# Substitutions in a nanobody against an insect EF-hand protein

The target was an EF-hand domain-containing protein from Neoptera, possibly a single domain of it.

Target sequence: MRQTDVWRSCNKIRAAVFRTGVDLRRWLQPLDPRRTGLLSESQFVSVLAGPLRAAVALSADEIAQLADYFRAADGRVLYQQLCELIHGQSIVLHTF

Starting nanobody, numbered sequentially along the chain: EVQLVESGGGLVQAGGSLRLSCVASGITLSNKILAWYRQPPGNERDWVATIDREILLYADSVKGRFTVSRDNAKNTLYLQMNSLEPEDTATYYCWDLSNRIWGQGTLVTVSS

In silico complex, binder last:
């Protein structure tokens, strides 16, 4: 159910990356200086709803759905997994 | 030791222009994600524009009127504001996302 909505939001982000050259890692990693792969939800939302909203054009609901999908057990957001999905060679089947 | 200092604010009539400057010391701006925010009187800080290398992003309310730029040789971030409206009245802050620091702000007042 929510996976379909997340897939649509990720495609919006991928299109924005193609169009603008934005690199989410450059925007999110500075908020995680200890390199845990996690951000608080407020940190995650503030970047996507603030300075990146002009590029990715996600609604508040779409951003909340992404945060929920990538939510860790402690309530923080696994932003590194989102970044890998958008930018990395995160080929699910490890295709070569 | 690390500072961002905004300047160039002032009183201007609607339809006018201003250029704001943000000079950095103690850090180099050339490889940073930098932004302008503004805080209207009695309201929260709101995002205005961002520069990330050659990528320029603008809030809808300022798109086409404001231009963000960076002069690496002067270690300075600029905001060129044209066709100013009374709703642009605010204290303007520069922000360095990479180092998570704010400037002190410069007041812009746009009179009708």

All structures and outcomes here are a model's predictions, plausible but not verified by measurement.

## CDR1 and the end of CDR2

Step 1 paired I33→V with L34→F in the binder's CDR1. I33 had rested against target R26 and W27, while L34 had no lasting contact. The result was predicted to bind more tightly than the start and became the working design.

V33 kept both partners, and F34 brushed target W27. Binder T50 gained a hydrogen bond to the backbone of target P51, D52 settled against target R26, and L57 reached target L52. CDR2 may have seated more closely, though neither substitution could be credited alone.

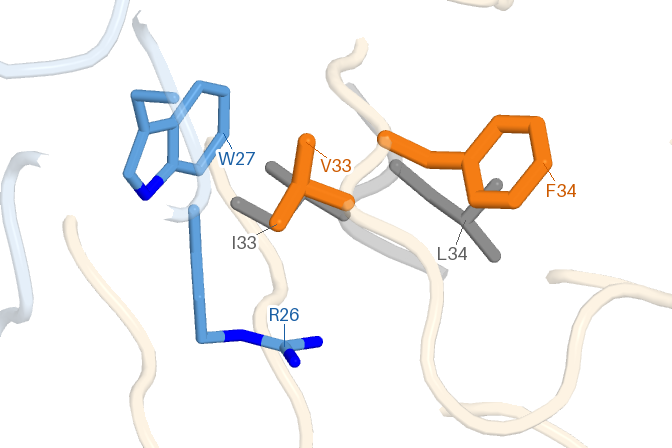
I33→V and L34→F beside target R26 and W27, with old side chains gray, new ones orange and target residues blue. In every panel, a dashed line is a polar contact in that particular model; only those that persist from model to model count as bonds in the text.

Step 2 tested L57→I in CDR2, where the leucine lay against target L52 and A55. According to the prediction, the binder became far worse at holding the target, and the model could not place it reliably. Isoleucine branches closer to the backbone than leucine, so this hydrophobic patch probably selected for shape as well as greasiness.

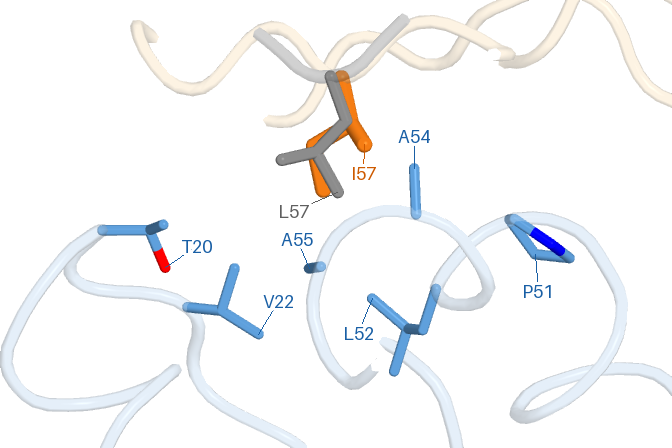
L57→I with target T20, V22, P51, L52, A54 and A55.

Step 3 combined V33→W with Y58→M. Binder V33 sat against target R26 and W27, and Y58 grazed target A54. The model reported severely impaired binding and no dependable arrangement. Tryptophan may have been too large for a space that had suited valine and isoleucine, but the methionine could also have contributed.

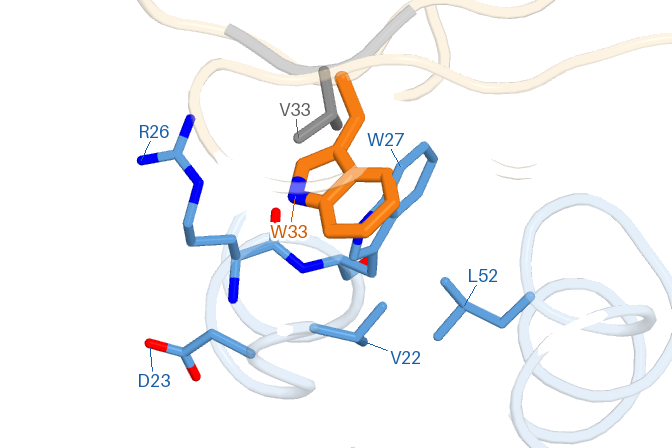
V33→W, overlaid on the earlier pose, near target V22, R26 and W27.

## Around the target's R26–L31 stretch

Step 4 introduced V33→M and, in CDR3, L97→K. Both old residues touched target W27, with V33 also meeting target R26 and L97 target L31. With these installed, the binder was predicted to be much inferior, and its position became uncertain. A longer side chain might have crowded W27, or lysine's charge might have been costly to bury.

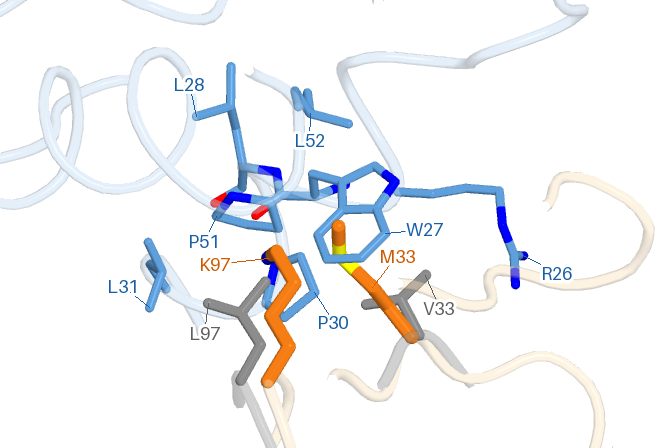
L97→K and V33→M, overlaid on the earlier pose, around target R26, W27 and L31.

Step 5 made Y58→G and R100→N. Binder Y58 only skimmed target A54, as R100 did target L31 and Q43. The variant was expected to fall far short of the working design, and no credible complex emerged. Such light contacts did not explain the loss, although glycine could have loosened the strand carrying binder L57.

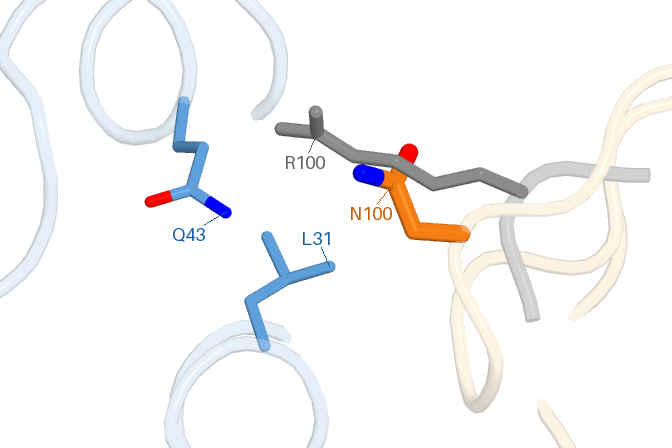
R100→N beside target L31 and Q43.

Step 6 joined D52→E to L57→I. Binder D52 formed a salt bridge with target R26 and leaned on target W27, while L57 met target L52 and A55. The computed result was a far looser binder with no settled placement. Since L57→I had been damaging alone, this said little about glutamate, which keeps the charge but extends its reach.

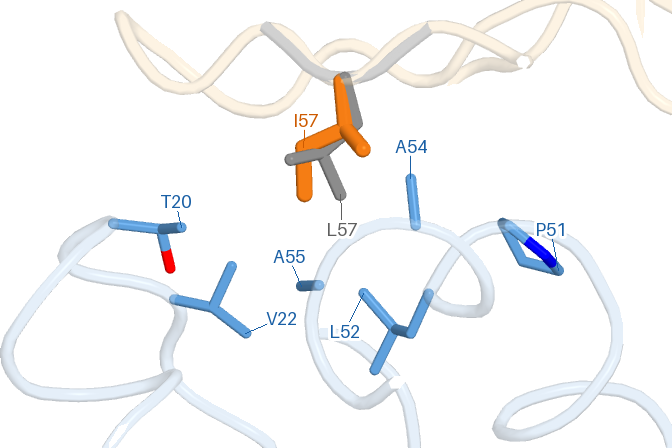
L57→I, overlaid on the earlier pose, near target V22, L52 and A55.

Step 7 tried D52→T with I55→Y, replacing the salt-bridge partner of target R26 and the isoleucine covering target G21 and V22. The prediction made this binder much worse at holding the target and left its orientation unresolved. Threonine could not supply the negative charge, and tyrosine may have been too bulky for that loop.

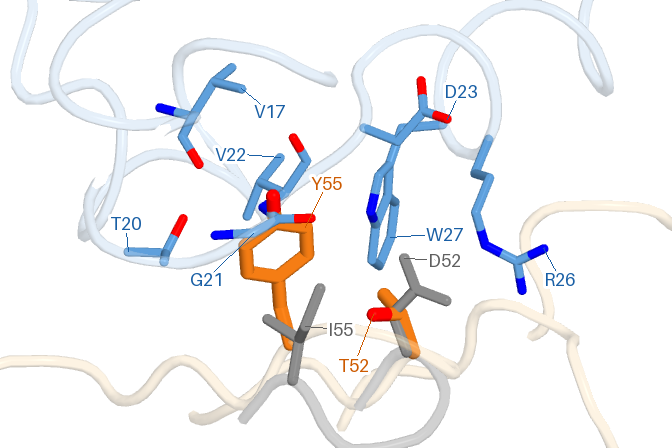
I55→Y and D52→T, overlaid on the earlier pose, near target G21, V22, R26 and W27.

Step 8 made the single substitution L97→N, at a leucine touching target W27 and L31. The model indicated improved binding, and the variant became the working design.

N97 gave up L31 but stayed against W27 and formed a hydrogen bond to its backbone. Asparagine is close to leucine in size, and its amide can pair with an exposed backbone group. That specific bond probably outweighed the lost hydrophobic contact.

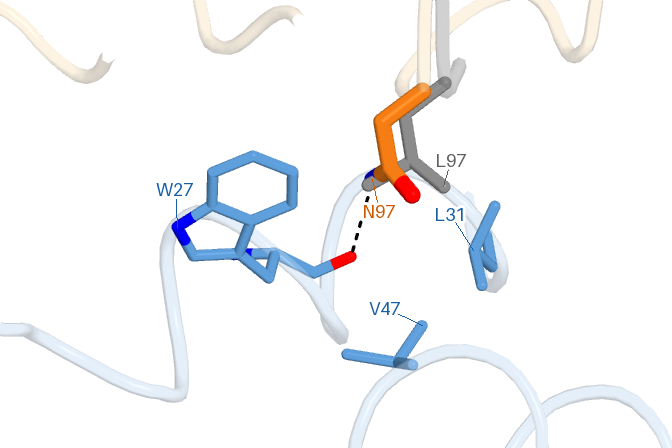
L97→N with target W27, L31 and V47.

## CDR2 and its flanking loops

Step 9 paired L57→I with Y58→H, neighbours that respectively lay against target L52 and A55 and grazed target A54. With both in place, the binder was predicted to be markedly inferior and could not be positioned with confidence. L57→I alone was enough to account for this, leaving histidine's effect unknown.

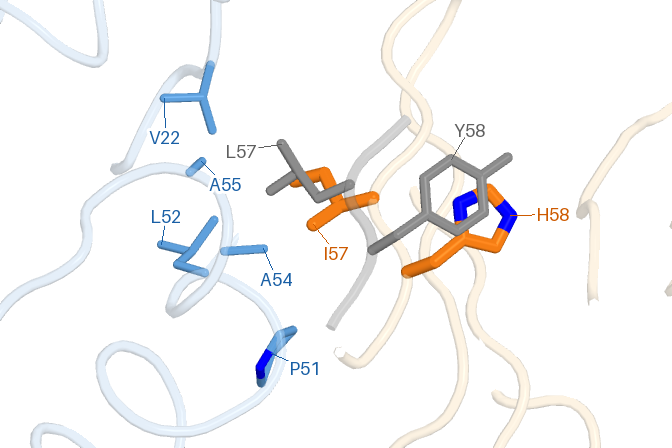
L57→I and Y58→H near target L52, A54 and A55.

Step 10 tested L57→M with S98→I. Binder L57 touched target L52 and A55, and S98 in CDR3 just reached target P30. The variant was expected to trail the working design by a wide margin, and the model found no trustworthy fit. Unbranched methionine may, like isoleucine, have missed leucine's shape, although added bulk at binder position 98 was another possible cause.

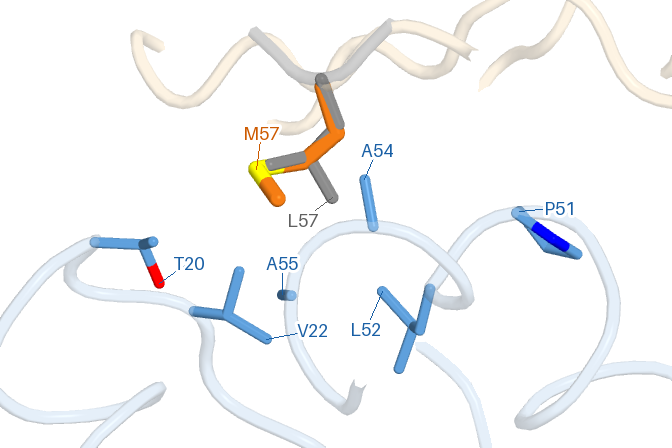
L57→M, overlaid on the earlier pose, near target V22, L52 and A55.

Step 11 combined E54→G with L57→I. Binder E54 had no persistent target contact, whereas L57 still met target L52 and A55. The pair gave a far looser predicted binder of uncertain placement. Any flexibility that glycine added to CDR2 apparently failed to compensate for the isoleucine.

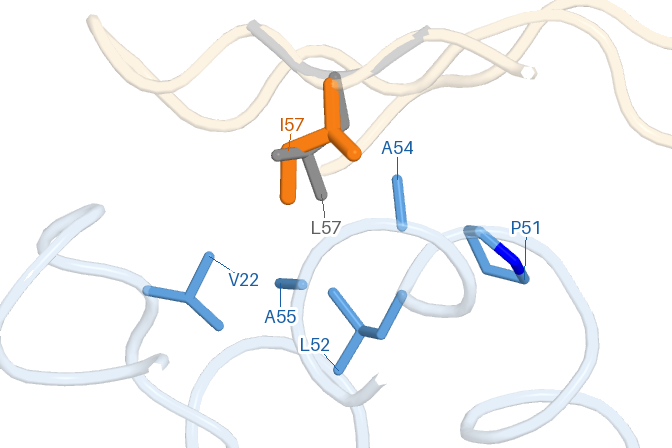
L57→I, overlaid on the earlier pose, beside target P51, L52 and A55.

Step 12 introduced N31→Q and D52→K. Both old binder residues held target R26, N31 by a hydrogen bond from its own backbone and D52 by the salt bridge. According to the prediction, the binder became far worse at holding the target, with no convincing complex. Lysine put a positive charge opposite the arginine, the likelier cause, though glutamine was not tested separately.

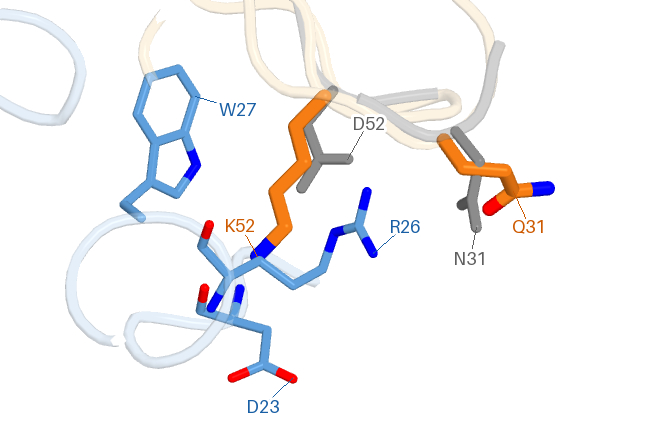
D52→K and N31→Q, overlaid on the earlier pose, near target D23, R26 and W27.

Step 13 made N31→P and N97→I. The backbone of binder N31 was hydrogen-bonded to target R26, and the side chain of N97 to the backbone of target W27. Modelled binding was heavily impaired.

The nanobody adopted a different pose, with P31 lacking a stable contact and I97 lying against target S42, V45 and S46. Proline restricts the backbone and isoleucine has no amide, so the original anchoring may have been lost at both sites.

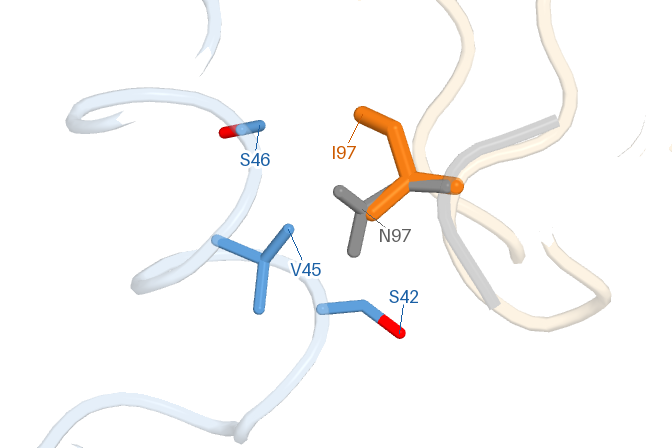
N97→I beside target S42, V45 and S46, with the old binder overlaid on the new pose.

## CDR2 across target W27 and P51

Step 14 paired T50→S with Y58→H. Binder T50 touched target W27 and hydrogen-bonded to the backbone of target P51, while Y58 skimmed target A54. With these installed, the binder was predicted to be superior, and it became the working design.

S50 kept both interactions and also nestled against P51, while H58 still only brushed A54. Binder D52 regained contact with target W27, and L57 reached target V22. Dropping threonine's methyl while keeping its hydroxyl may have let CDR2 sit closer, but histidine's share could not be separated.

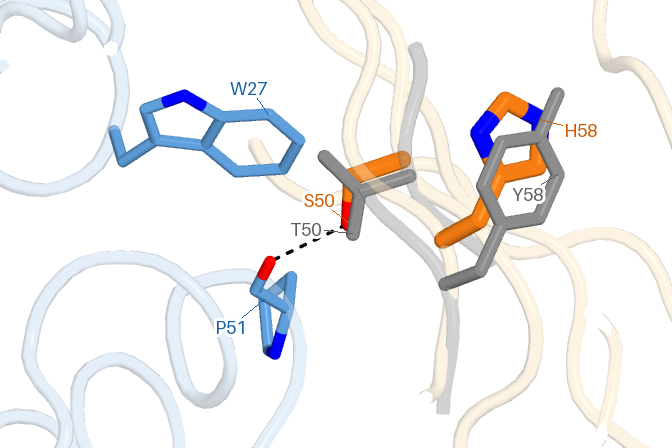
T50→S and Y58→H with target W27 and P51.

Step 15 tried S50→W with I55→Q. Binder S50 sat against target W27 and P51, bonded to the latter's backbone, and I55 covered target G21 and V22. The variant was expected to fall well below the working design, and its docking was unreliable. Tryptophan probably overfilled a small space, while glutamine brought a polar group to a hydrophobic contact.

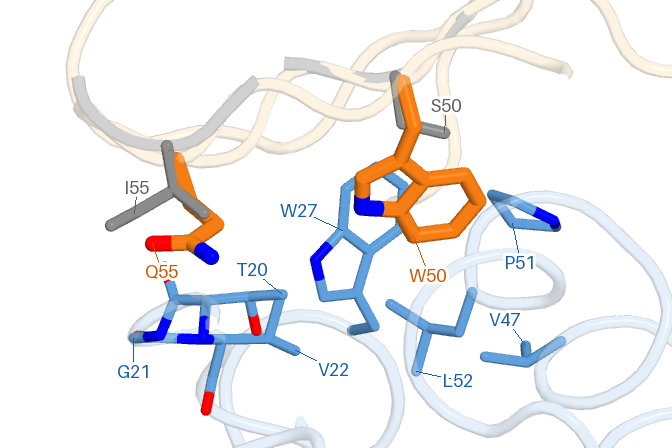
S50→W and I55→Q, overlaid on the earlier pose, near target G21, V22, W27 and P51.

Step 16 combined S50→D with S98→E. Binder S50 was hydrogen-bonded to the backbone of target P51, and S98 lightly touched target P30 and L31. The computed outcome was a much looser binder without a well-defined pose. Aspartate cannot ordinarily donate a hydrogen bond as serine does, and both new charges would have faced largely nonpolar surfaces.

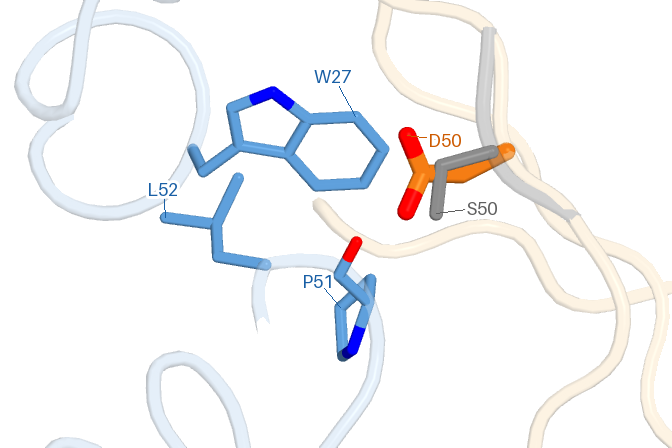
S50→D, overlaid on the earlier pose, beside target W27, P51 and L52.

Step 17 tested D52→Y with I55→L. Binder D52 paired with target R26 and touched target W27, and I55 lay over target G21 and V22. The prediction left the binder far worse at holding the target, with its location in doubt. Exchanging the salt bridge for a bulky ring seemed the likelier cause, though leucine's different branching might also have mattered.

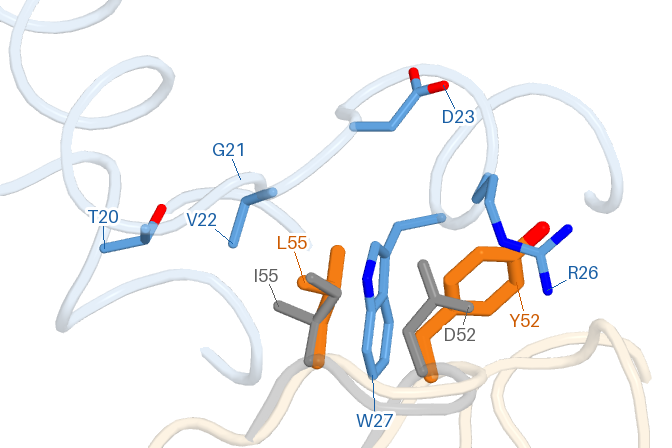
D52→Y and I55→L, overlaid on the earlier pose, near target G21, V22, R26 and W27.

## The interface as a whole

The best design came from step 14 and carried I33→V, L34→F, T50→S, Y58→H and L97→N. It was predicted to bind far better than the start, with a confidently modelled interface.

Final sequence: EVQLVESGGGLVQAGGSLRLSCVASGITLSNKVFAWYRQPPGNERDWVASIDREILLHADSVKGRFTVSRDNAKNTLYLQMNSLEPEDTATYYCWDNSNRIWGQGTLVTVSS

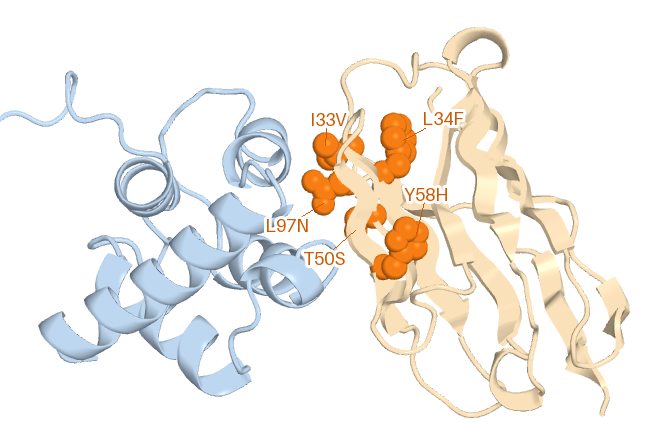
The final complex, with the target pale blue, the binder pale orange and side chains that differ from the start as orange spheres.

The predictions favored compact side chains around target R26 and W27. On the binder, these were valine at 33, aspartate at 52 for the salt bridge, and asparagine at 97 to bond with the W27 backbone, with N31 also hydrogen-bonding to R26. Binder position 50 suited a small hydroxyl residue that could reach the backbone of target P51.

The neighbouring target surface favored well-fitted hydrophobic residues: binder I55 over G21 and V22, and binder L57 against T20, V22, L52 and A55. In the framework, binder W47 covered target G50, P51, R53 and A54, and binder D46 formed a salt bridge with target R53, though neither binder position was varied.

The predictions argued most directly against isoleucine at binder position 57. Less certainly, because these substitutions came in pairs, they disfavored bulk at binder positions 33 and 50, charge at 50 or 97, replacement of I55, and loss of the acid facing target R26.